# Mutating a nanobody against an Hpt domain

The target is an Hpt domain-containing protein from Chachezhania, possibly just one domain of it: MIDWSRVDELRNEVCASDFTEVVDLFLEEVSDAIEILPRAAAQGELEQAMHFLKGSSASLGFRSFSVKCRNGEKMAAEGRASDIDLAELAIEFQRSKAAFLNGLGK

The starting nanobody, numbered sequentially along its chain: QVQLVQSGGGLVQAGGSLRLSCAASVRLDSGYAMGWYRQAPGKQRELVADITSSGSTYYADSGKGRFTISRDNAKNTVYLQMNRLKPEDTAVYYCHALQLEGLGSEAWGQGTQVTVSS

Backbone model:
């Protein structure tokens, strides 16, 4: 679910206050993007939305969520955007977020 | 589990108005994105309007300028005001809730028929 090796790399690349800020910004930005996925679907923009979510989540070690976004990106690129389960993606993100915050909370 | 109970709808002549209501079994004042979808016979379910947990609204082109989504957190209810209705608006309308807090959840209302006669 979470790539803790990647999380530790990020933590070592920045200072503690920067790491907390990066985490907070990431969680807010991805949550906002997920809330408007139905809009992206209606506008034919799911491929771009999946691409953004894939890259953002991989950078923070959200491995299982990033894989689902990569699969969604591929589906959209193949003309199967309507087959992407947006609620499943949102639920996967919430589970990953819970696991991530629990792992950080020591 | 969130349960959504819809009311409103029915038969109306073209040019008329209807207000759909969707009451939730839980508080909607944080963590929930709400939306209205519709499905006409032989067509796929499509987004009509949504409102995010922060209050940002979106309207599909088919209803833009005629439809208004709103929420009343004191009543745990979301509304769709539909004005200047057209026969093309005839469909079953569904309320949708997505929780982006806790473990996450999704819920759909039971559906309500809207029929617009010429």
């Amino acid at each position: 679910m979470i790539d803790w090796s990647r999380v530790d790399e990020l933590r070592n690349e920045v200072c503690a206050s920067d790491f907390t800020e990066v985490v907070d910004l990431f969680l807010e930005e991805v949550s906002d993007a997920i809330e408007i996925l139905p809009r992206a679907a209606a506008q034919g923009e799911l491929e771009q939305a999946m691409h953004f979510l894939k890259g953002s989540s991989a950078s923070l070690g959200f491995r299982s969520f990033s894989v689902k976004c990569r699969n969604g990106e591929k589906m959209a690129a193949e003309g199967r955007a309507s087959d992407i389960d947006l609620a499943e993606l949102a639920i996967e993100f919430q589970r990953s977020k819970a696991a991530f915050l629990n792992g950080l909370g020591k | 589990q969130v349960q959504l109970v819809q009311s409103g709808g029915g038969l109306v002549q073209a040019g008329g108005s209807l207000r759909l209501s969707c009451a939730a079994s839980v508080r909607l004042d944080s963590g929930y994105a709400m939306g209205w979808y519709r499905q006409a016979p032989g067509k796929q379910r499509e987004l009509v309007a949504d409102i995010t947990s922060s209050g940002s609204t979106y309207y599909a082109d088919s209803g833009k300028g005629r439809f208004t989504i709103s929420r009343d957190n004191a009543k745990n209810t979301v509304y769709l005001q539909m004005n200047r209705l057209k026969p093309e608006d005839t469909a079953v309308y569904y309320c949708h809730a997505l929780q982006l807090e806790g473990l996450g959840s999704e819920a759909w209302g039971q559906g309500t028929q809207v029929t617009v006669s010429s």

Every structure and binding change here is a computational prediction, not an observation.

## L100R and E101D

Binder L100 rests against target E35 and makes a backbone hydrogen bond to target Q94, which binder E101 grazes. What happens to predicted binding with L100R and E101D?

Very little, so the working design stays. R100 forms salt bridges with target E28, D32 and E35, and D101 with target K97. Perhaps the cost of stripping water from these charges offsets their attraction.

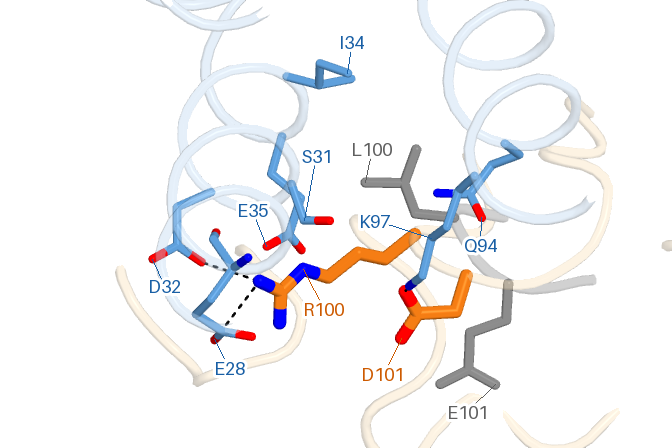
L100R and E101D, old side chains gray and new orange, with target residues including E28, D32, E35 and K97 in blue. Dashes in these pictures mark polar contacts in a single prediction; only those that persist from model to model count as bonds in the text.

## L100R, E101D and L103P

Binder L103 brushes target I91, Q94 and R95. Does adding L103P to the same pair give the target a stronger partner?

Yes, the prediction improves, and all three mutations enter the working design. The salt bridges recur, and D101 hydrogen-bonds to target S31. Proline makes the difference without a steady contact, possibly by stiffening the CDR3 loop.

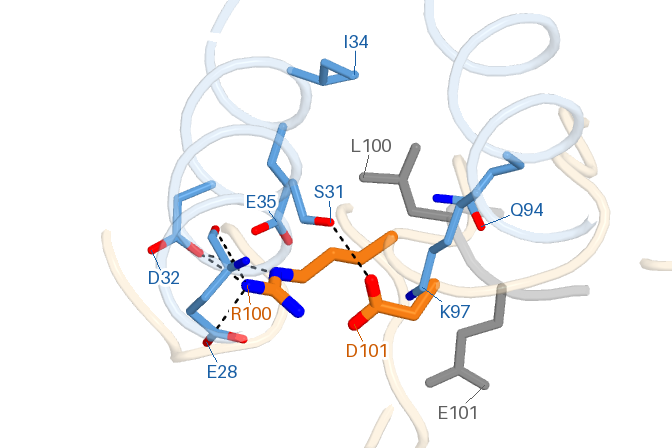
L100R and E101D near target E28, S31, D32, E35 and K97.

## Y32V, T57N and G102S

Binder Y32 and T57 graze target E35 and R39 respectively, and binder G102 has a backbone hydrogen bond to target Q94. What do Y32V, T57N and G102S do to the complex?

They are predicted to weaken it greatly. The Q94 and S31 hydrogen bonds disappear, along with binder T52's packing against target E35. No single mutation can be blamed.

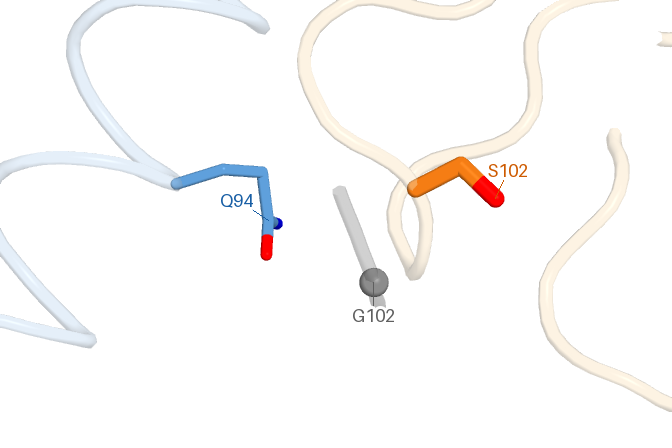
G102S beside target Q94.

## Y58N and G102S

Binder Y58 lies across target R39, A42 and Q43, while binder G102 bonds to target Q94. What happens if we go with Y58N and G102S?

Predicted binding gets weaker. The smaller N58 keeps only R39, and S102 loses Q94. These losses may outweigh new packing by binder L47 and P103.

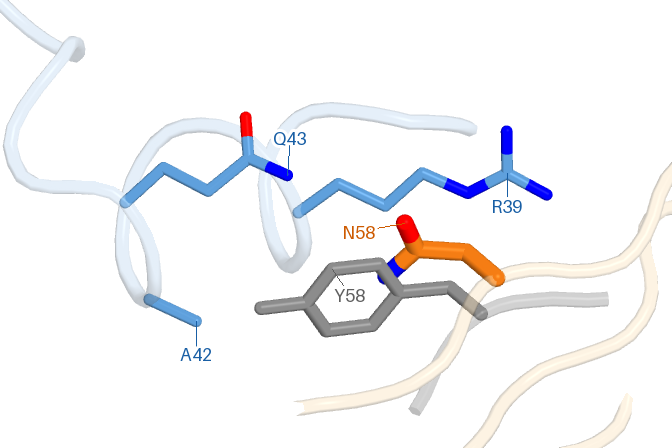
Y58N with target R39, A42 and Q43.

## S53Y, Y58T and G102R

Binder S53 hydrogen-bonds to target E35, and binder Y58 and G102 sit as before. Would S53Y, Y58T and G102R make a stronger partner?

No, a far weaker one is predicted. The candidate cannot be placed reliably, so crowding of E35 by the new tyrosine is only a guess.

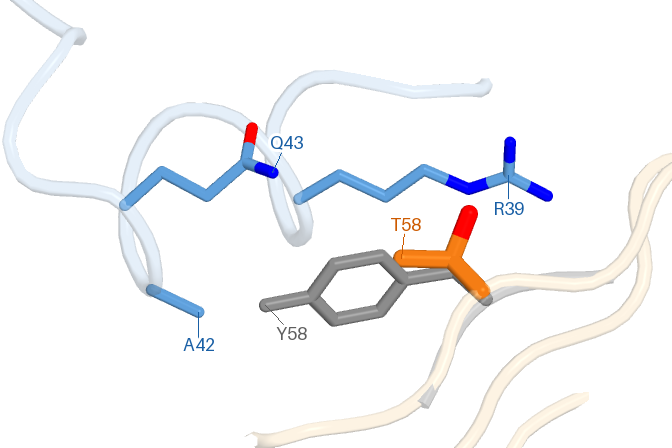
Y58T laid onto the earlier pose, near target R39, A42 and Q43.

## Y58N, L98W and Q99G

Binder Y58 covers target R39, A42 and Q43. Binder L98 only grazes target A90, and binder Q99 has no steady contact. What do Y58N, L98W and Q99G do to the complex's modelled strength?

They raise it, and all are kept. W98 hydrogen-bonds to the backbone of target I34 and nestles against target E35, P38, L86 and A87, while N58 hydrogen-bonds to target Q43. Tryptophan's broad ring plausibly fills space that leucine leaves empty, though its effect is not isolated.

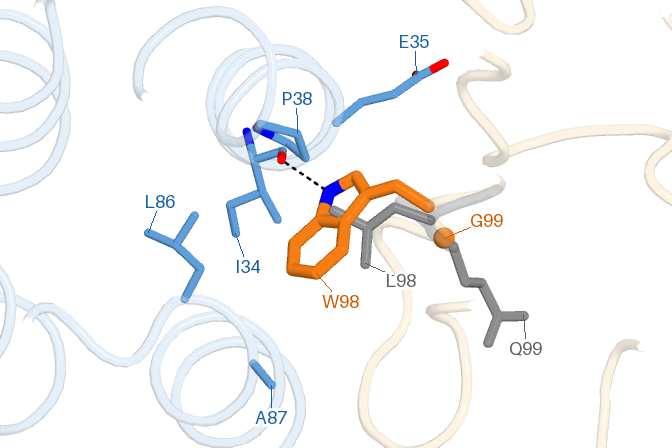
L98W and Q99G near target I34, P38 and L86, with the old binder laid onto the new pose.

## G31N and T52G

Binder G31 and T52 both skim target E35, and T52 also skims target I36 and R39. What happens to binding with G31N and T52G?

It is predicted to fall sharply. N31 holds no steady contact and G52 just reaches E35, changes too small to explain the result.

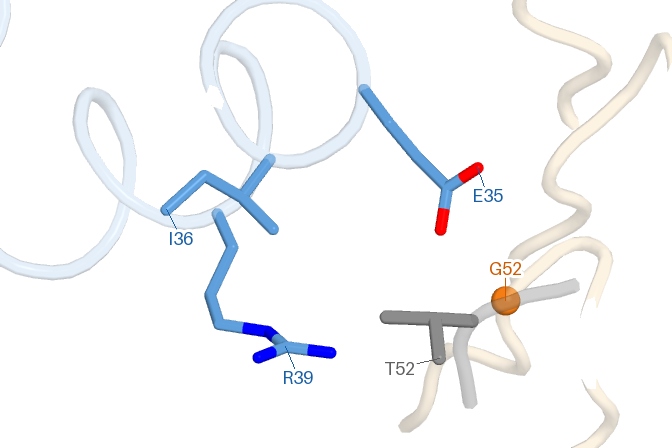
T52G with target E35, I36 and R39.

## G31R and Y32R

Binder G31 and Y32 lightly touch the acidic target E35. Do G31R and Y32R offer the target a stronger partner?

No, the computed binding is much weaker, with no dependable structure to explain why. A nearby opposite charge apparently guarantees nothing.

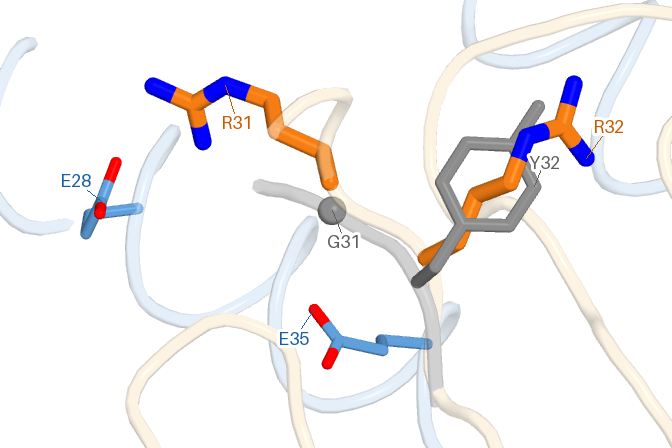
G31R and Y32R with target E28 and E35.

## W98N and R100W

Binder W98 occupies the patch around target I34, P38 and L86, while binder R100 pairs with target E28, D32 and E35. What do W98N and R100W do to the complex?

They weaken it severely in the prediction. The binder shifts, W100 takes over the patch and the I34 hydrogen bond, and N98 merely brushes P38. The patch seems to attract tryptophan, but this arrangement sacrifices the arginine's salt bridges.

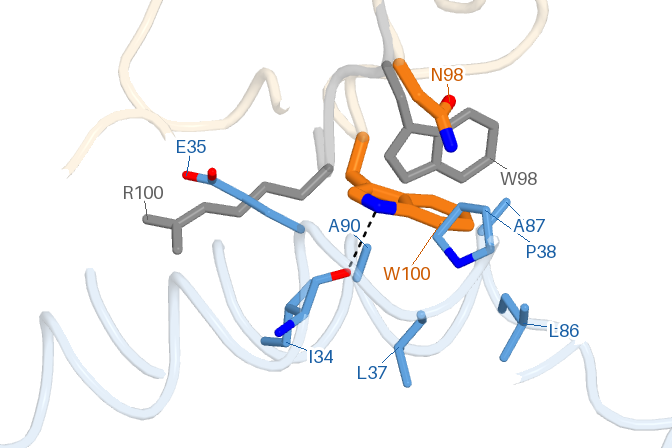
R100W and W98N near target I34, P38 and L86, with the old binder laid onto the new pose.

## Y32K, W98F and D101S

Binder W98 bonds to target I34, while binder Y32 and D101 graze target E35 and Q94 respectively. How does binding respond to Y32K, W98F and D101S?

It is expected to drop steeply. In a shifted pose, F98 meets target P38 and R39, and S101 meets target A87. Phenylalanine lacks the ring NH that can bond to I34, which may contribute.

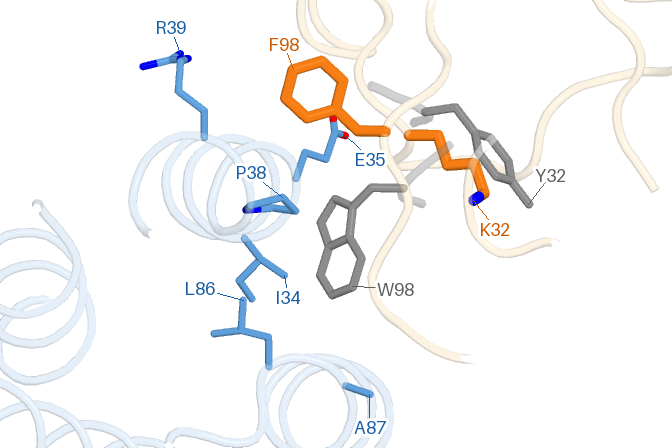
W98F and Y32K with target I34, E35, P38 and R39.

## T52D and R100H

Binder T52 skims target E35, I36 and R39, and binder R100 bridges the target's acidic cluster. Is a candidate with T52D and R100H a stronger partner?

No, it is predicted to be far weaker, and its placement is uncertain. Histidine is short and mostly uncharged, and aspartate might repel E35.

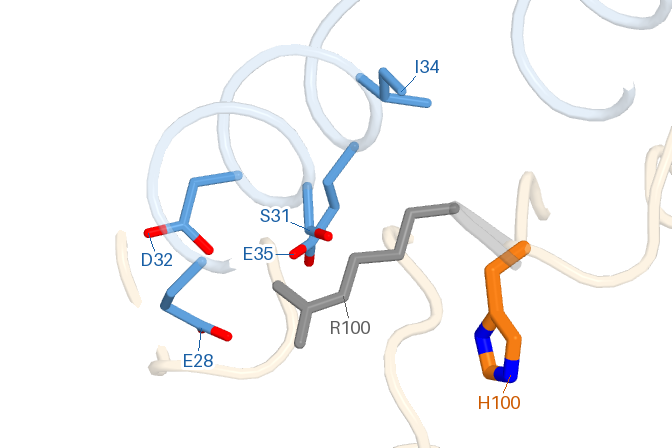
R100H laid onto the earlier pose, near target E28, D32 and E35.

## N58Q and R100T

Binder N58 touches target R39 and bonds to target Q43, while binder R100 holds its salt bridges. What do N58Q and R100T do to the complex's strength?

They cut its predicted strength heavily. Q58 loses the Q43 bond, and T100 contacts target I34 and Q94 but forms no salt bridge. The missing positive charge is a likely contributor.

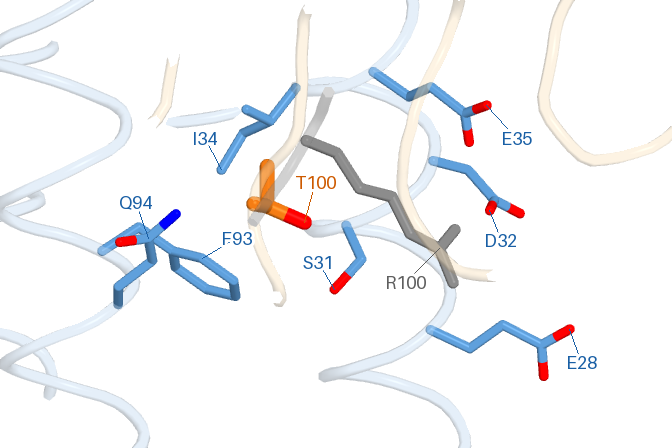
R100T with target E28, D32, I34, E35 and Q94.

## H96V, W98L and P103I

Binder H96 and W98 both lean on target P38, and binder P103 on target I91. What happens if we choose H96V, W98L and P103I?

Modelled binding gets much weaker, with no trustworthy pose. Greasy side chains alone may be unable to replace the shapes of these rings.

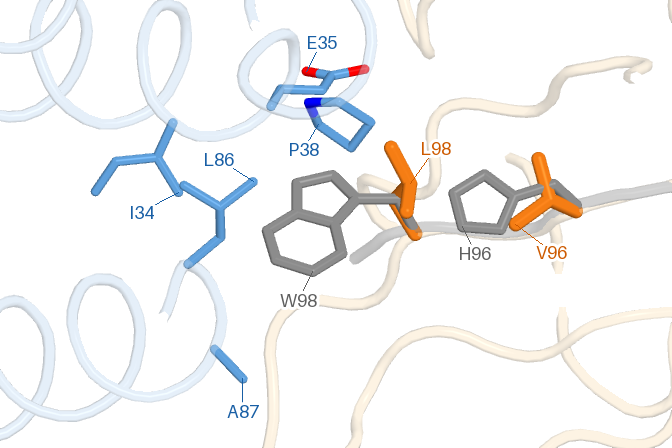
W98L and H96V laid onto the earlier pose, near target I34, P38 and L86.

## G31Y and W98L

Binder G31 brushes target E35, and binder W98 fills its patch. Could G31Y and W98L give the target a stronger partner?

No, a much weaker one is computed, without a reliable placement. Leucine probably leaves the patch underfilled, although the tyrosine may also hurt.

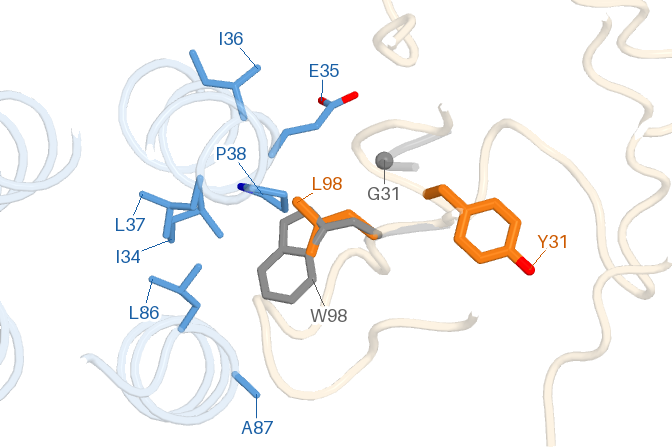
W98L and G31Y laid onto the earlier pose, near target I34, E35 and P38.

## Y32W, N58V and D101Y

Binder N58 bonds to target Q43, while binder Y32 and D101 just reach target E35 and Q94. How do Y32W, N58V and D101Y affect the complex?

They are predicted to weaken it drastically. Valine's side chain cannot hydrogen-bond and the larger rings might crowd the interface, but no dependable structure is available to check.

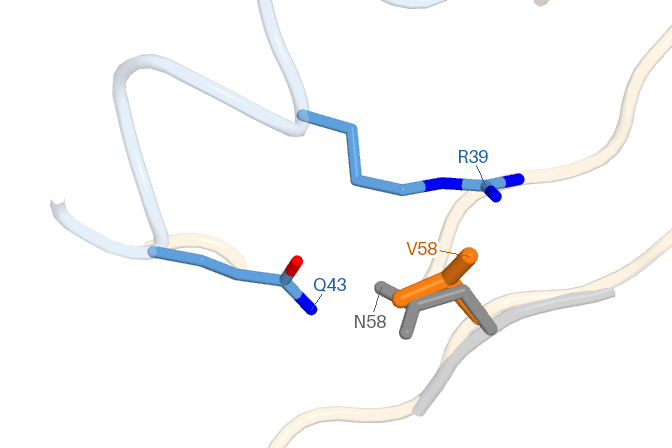
N58V laid onto the earlier pose, near target R39 and Q43.

## S56Q and G102S

Binder S56 grazes target R39, and binder G102 grazes target A90, I91 and Q94. What happens to binding with S56Q and G102S?

It is predicted to improve, and both join the working design. Q56 still only grazes R39 and S102 has no steady contact, but binder P103 gains packing against A90. The contacts explain little, though the loop may settle differently. G102S also appears in losing candidates, so its companions seem to matter.

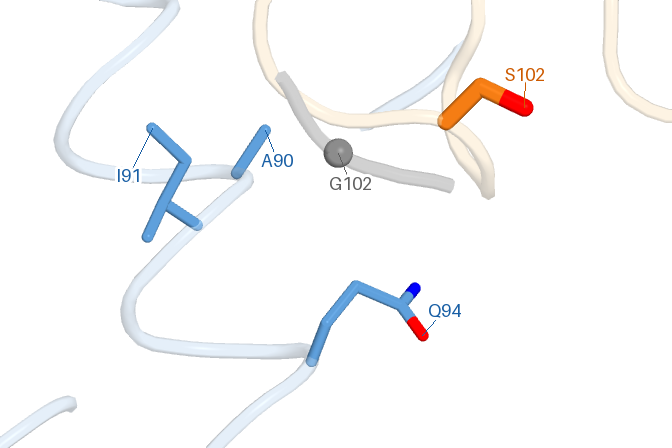
G102S with target A90, I91 and Q94.

## W98F and R100L

Binder W98 bonds to target I34, and binder R100 pairs with target E28, D32 and E35. Do W98F and R100L make a stronger partner?

No, a weaker one is predicted. F98 stays in the patch, and L100 lies against target S31, I34, A90, F93 and Q94. This packing may only partly repay the lost hydrogen bond and salt bridges.

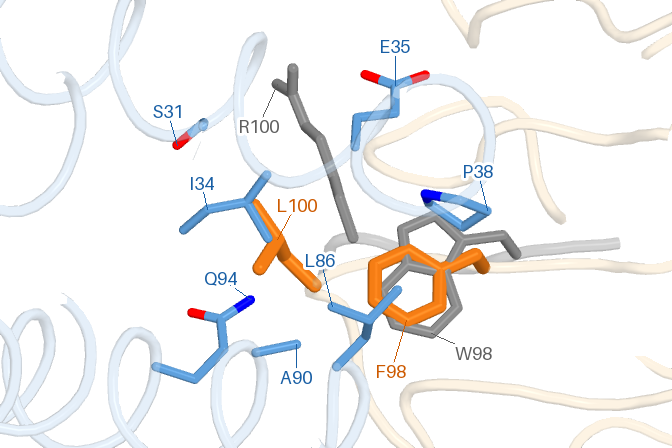
W98F and R100L with target I34, P38, A90 and Q94.

## S53Y and N58I

Binder S53 hydrogen-bonds to target E35, and binder N58 rests on target R39. What do S53Y and N58I do to the complex?

They greatly weaken the modelled complex, leaving no reliable pose. Both candidates carrying S53Y fare this way, which suggests limited room there, though neither tests it alone.

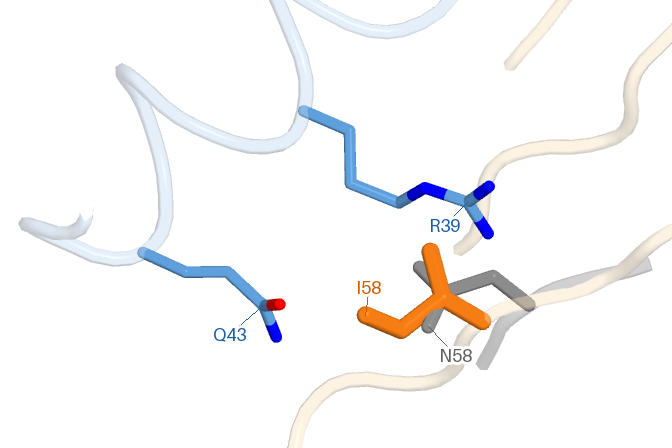
N58I with target R39 and Q43.

## N58Y, W98L and D101E

Binder N58 touches target R39, binder W98 fills its patch, and binder D101 skims target Q94. What happens with N58Y, W98L and D101E?

Predicted binding gets far weaker. Y58 reaches target R39 and Q43, but L98 meets only target A90, and E101 has no steady contact. Binder H96 and P103 also lose their packing. Vacating the tryptophan's patch is probably a major cost.

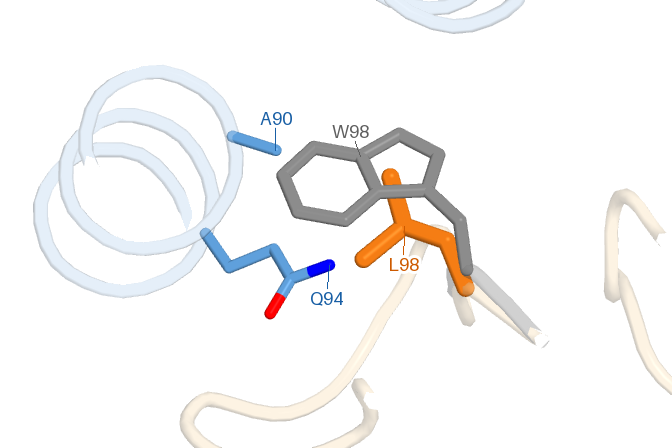
W98L near target A90 and Q94, with the old binder laid onto the new pose.

## What this target wants

The best design carries S56Q, Y58N, L98W, Q99G, L100R, E101D, G102S and L103P, and is predicted to bind far better than the start: QVQLVQSGGGLVQAGGSLRLSCAASVRLDSGYAMGWYRQAPGKQRELVADITSSGQTNYADSGKGRFTISRDNAKNTVYLQMNRLKPEDTAVYYCHAWGRDSPGSEAWGQGTQVTVSS

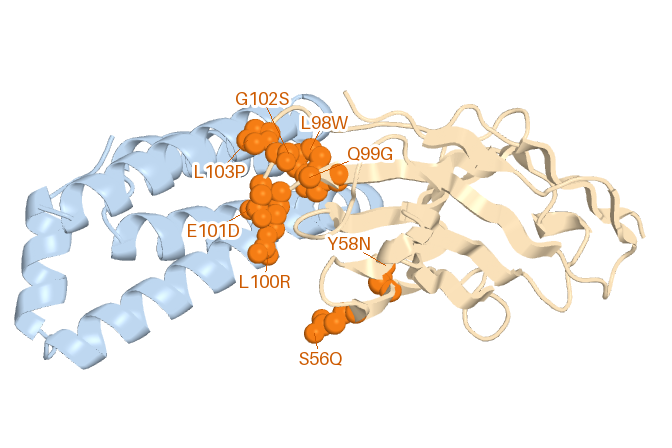
The final complex, target pale blue and binder pale orange, with side chains that differ from the start as orange spheres.

The predictions favor tryptophan at binder position 98, where it covers target P38, L86 and A87 and hydrogen-bonds to the backbone of target I34. At binder position 100 they favor a long, positive arginine facing target E28, D32 and E35, though it pays off, alongside binder D101, only once proline occupies position 103. That proline ends up against target A90, I91 and Q94.

Elsewhere, the favored design keeps small binder residues, A33 and the hydrogen-bonding S53, against target E35. Binder D50 forms a salt bridge with target R39, flanked by binder L47 and N58, and binder H96 rests on target P38.

The predictions disfavor candidates that replace binder W98 or R100, put tyrosine at 53, or alter the lightly contacting binder positions 31, 32 and 52. Because these mutations always come in combinations, each warning is an inference from a recurring pattern.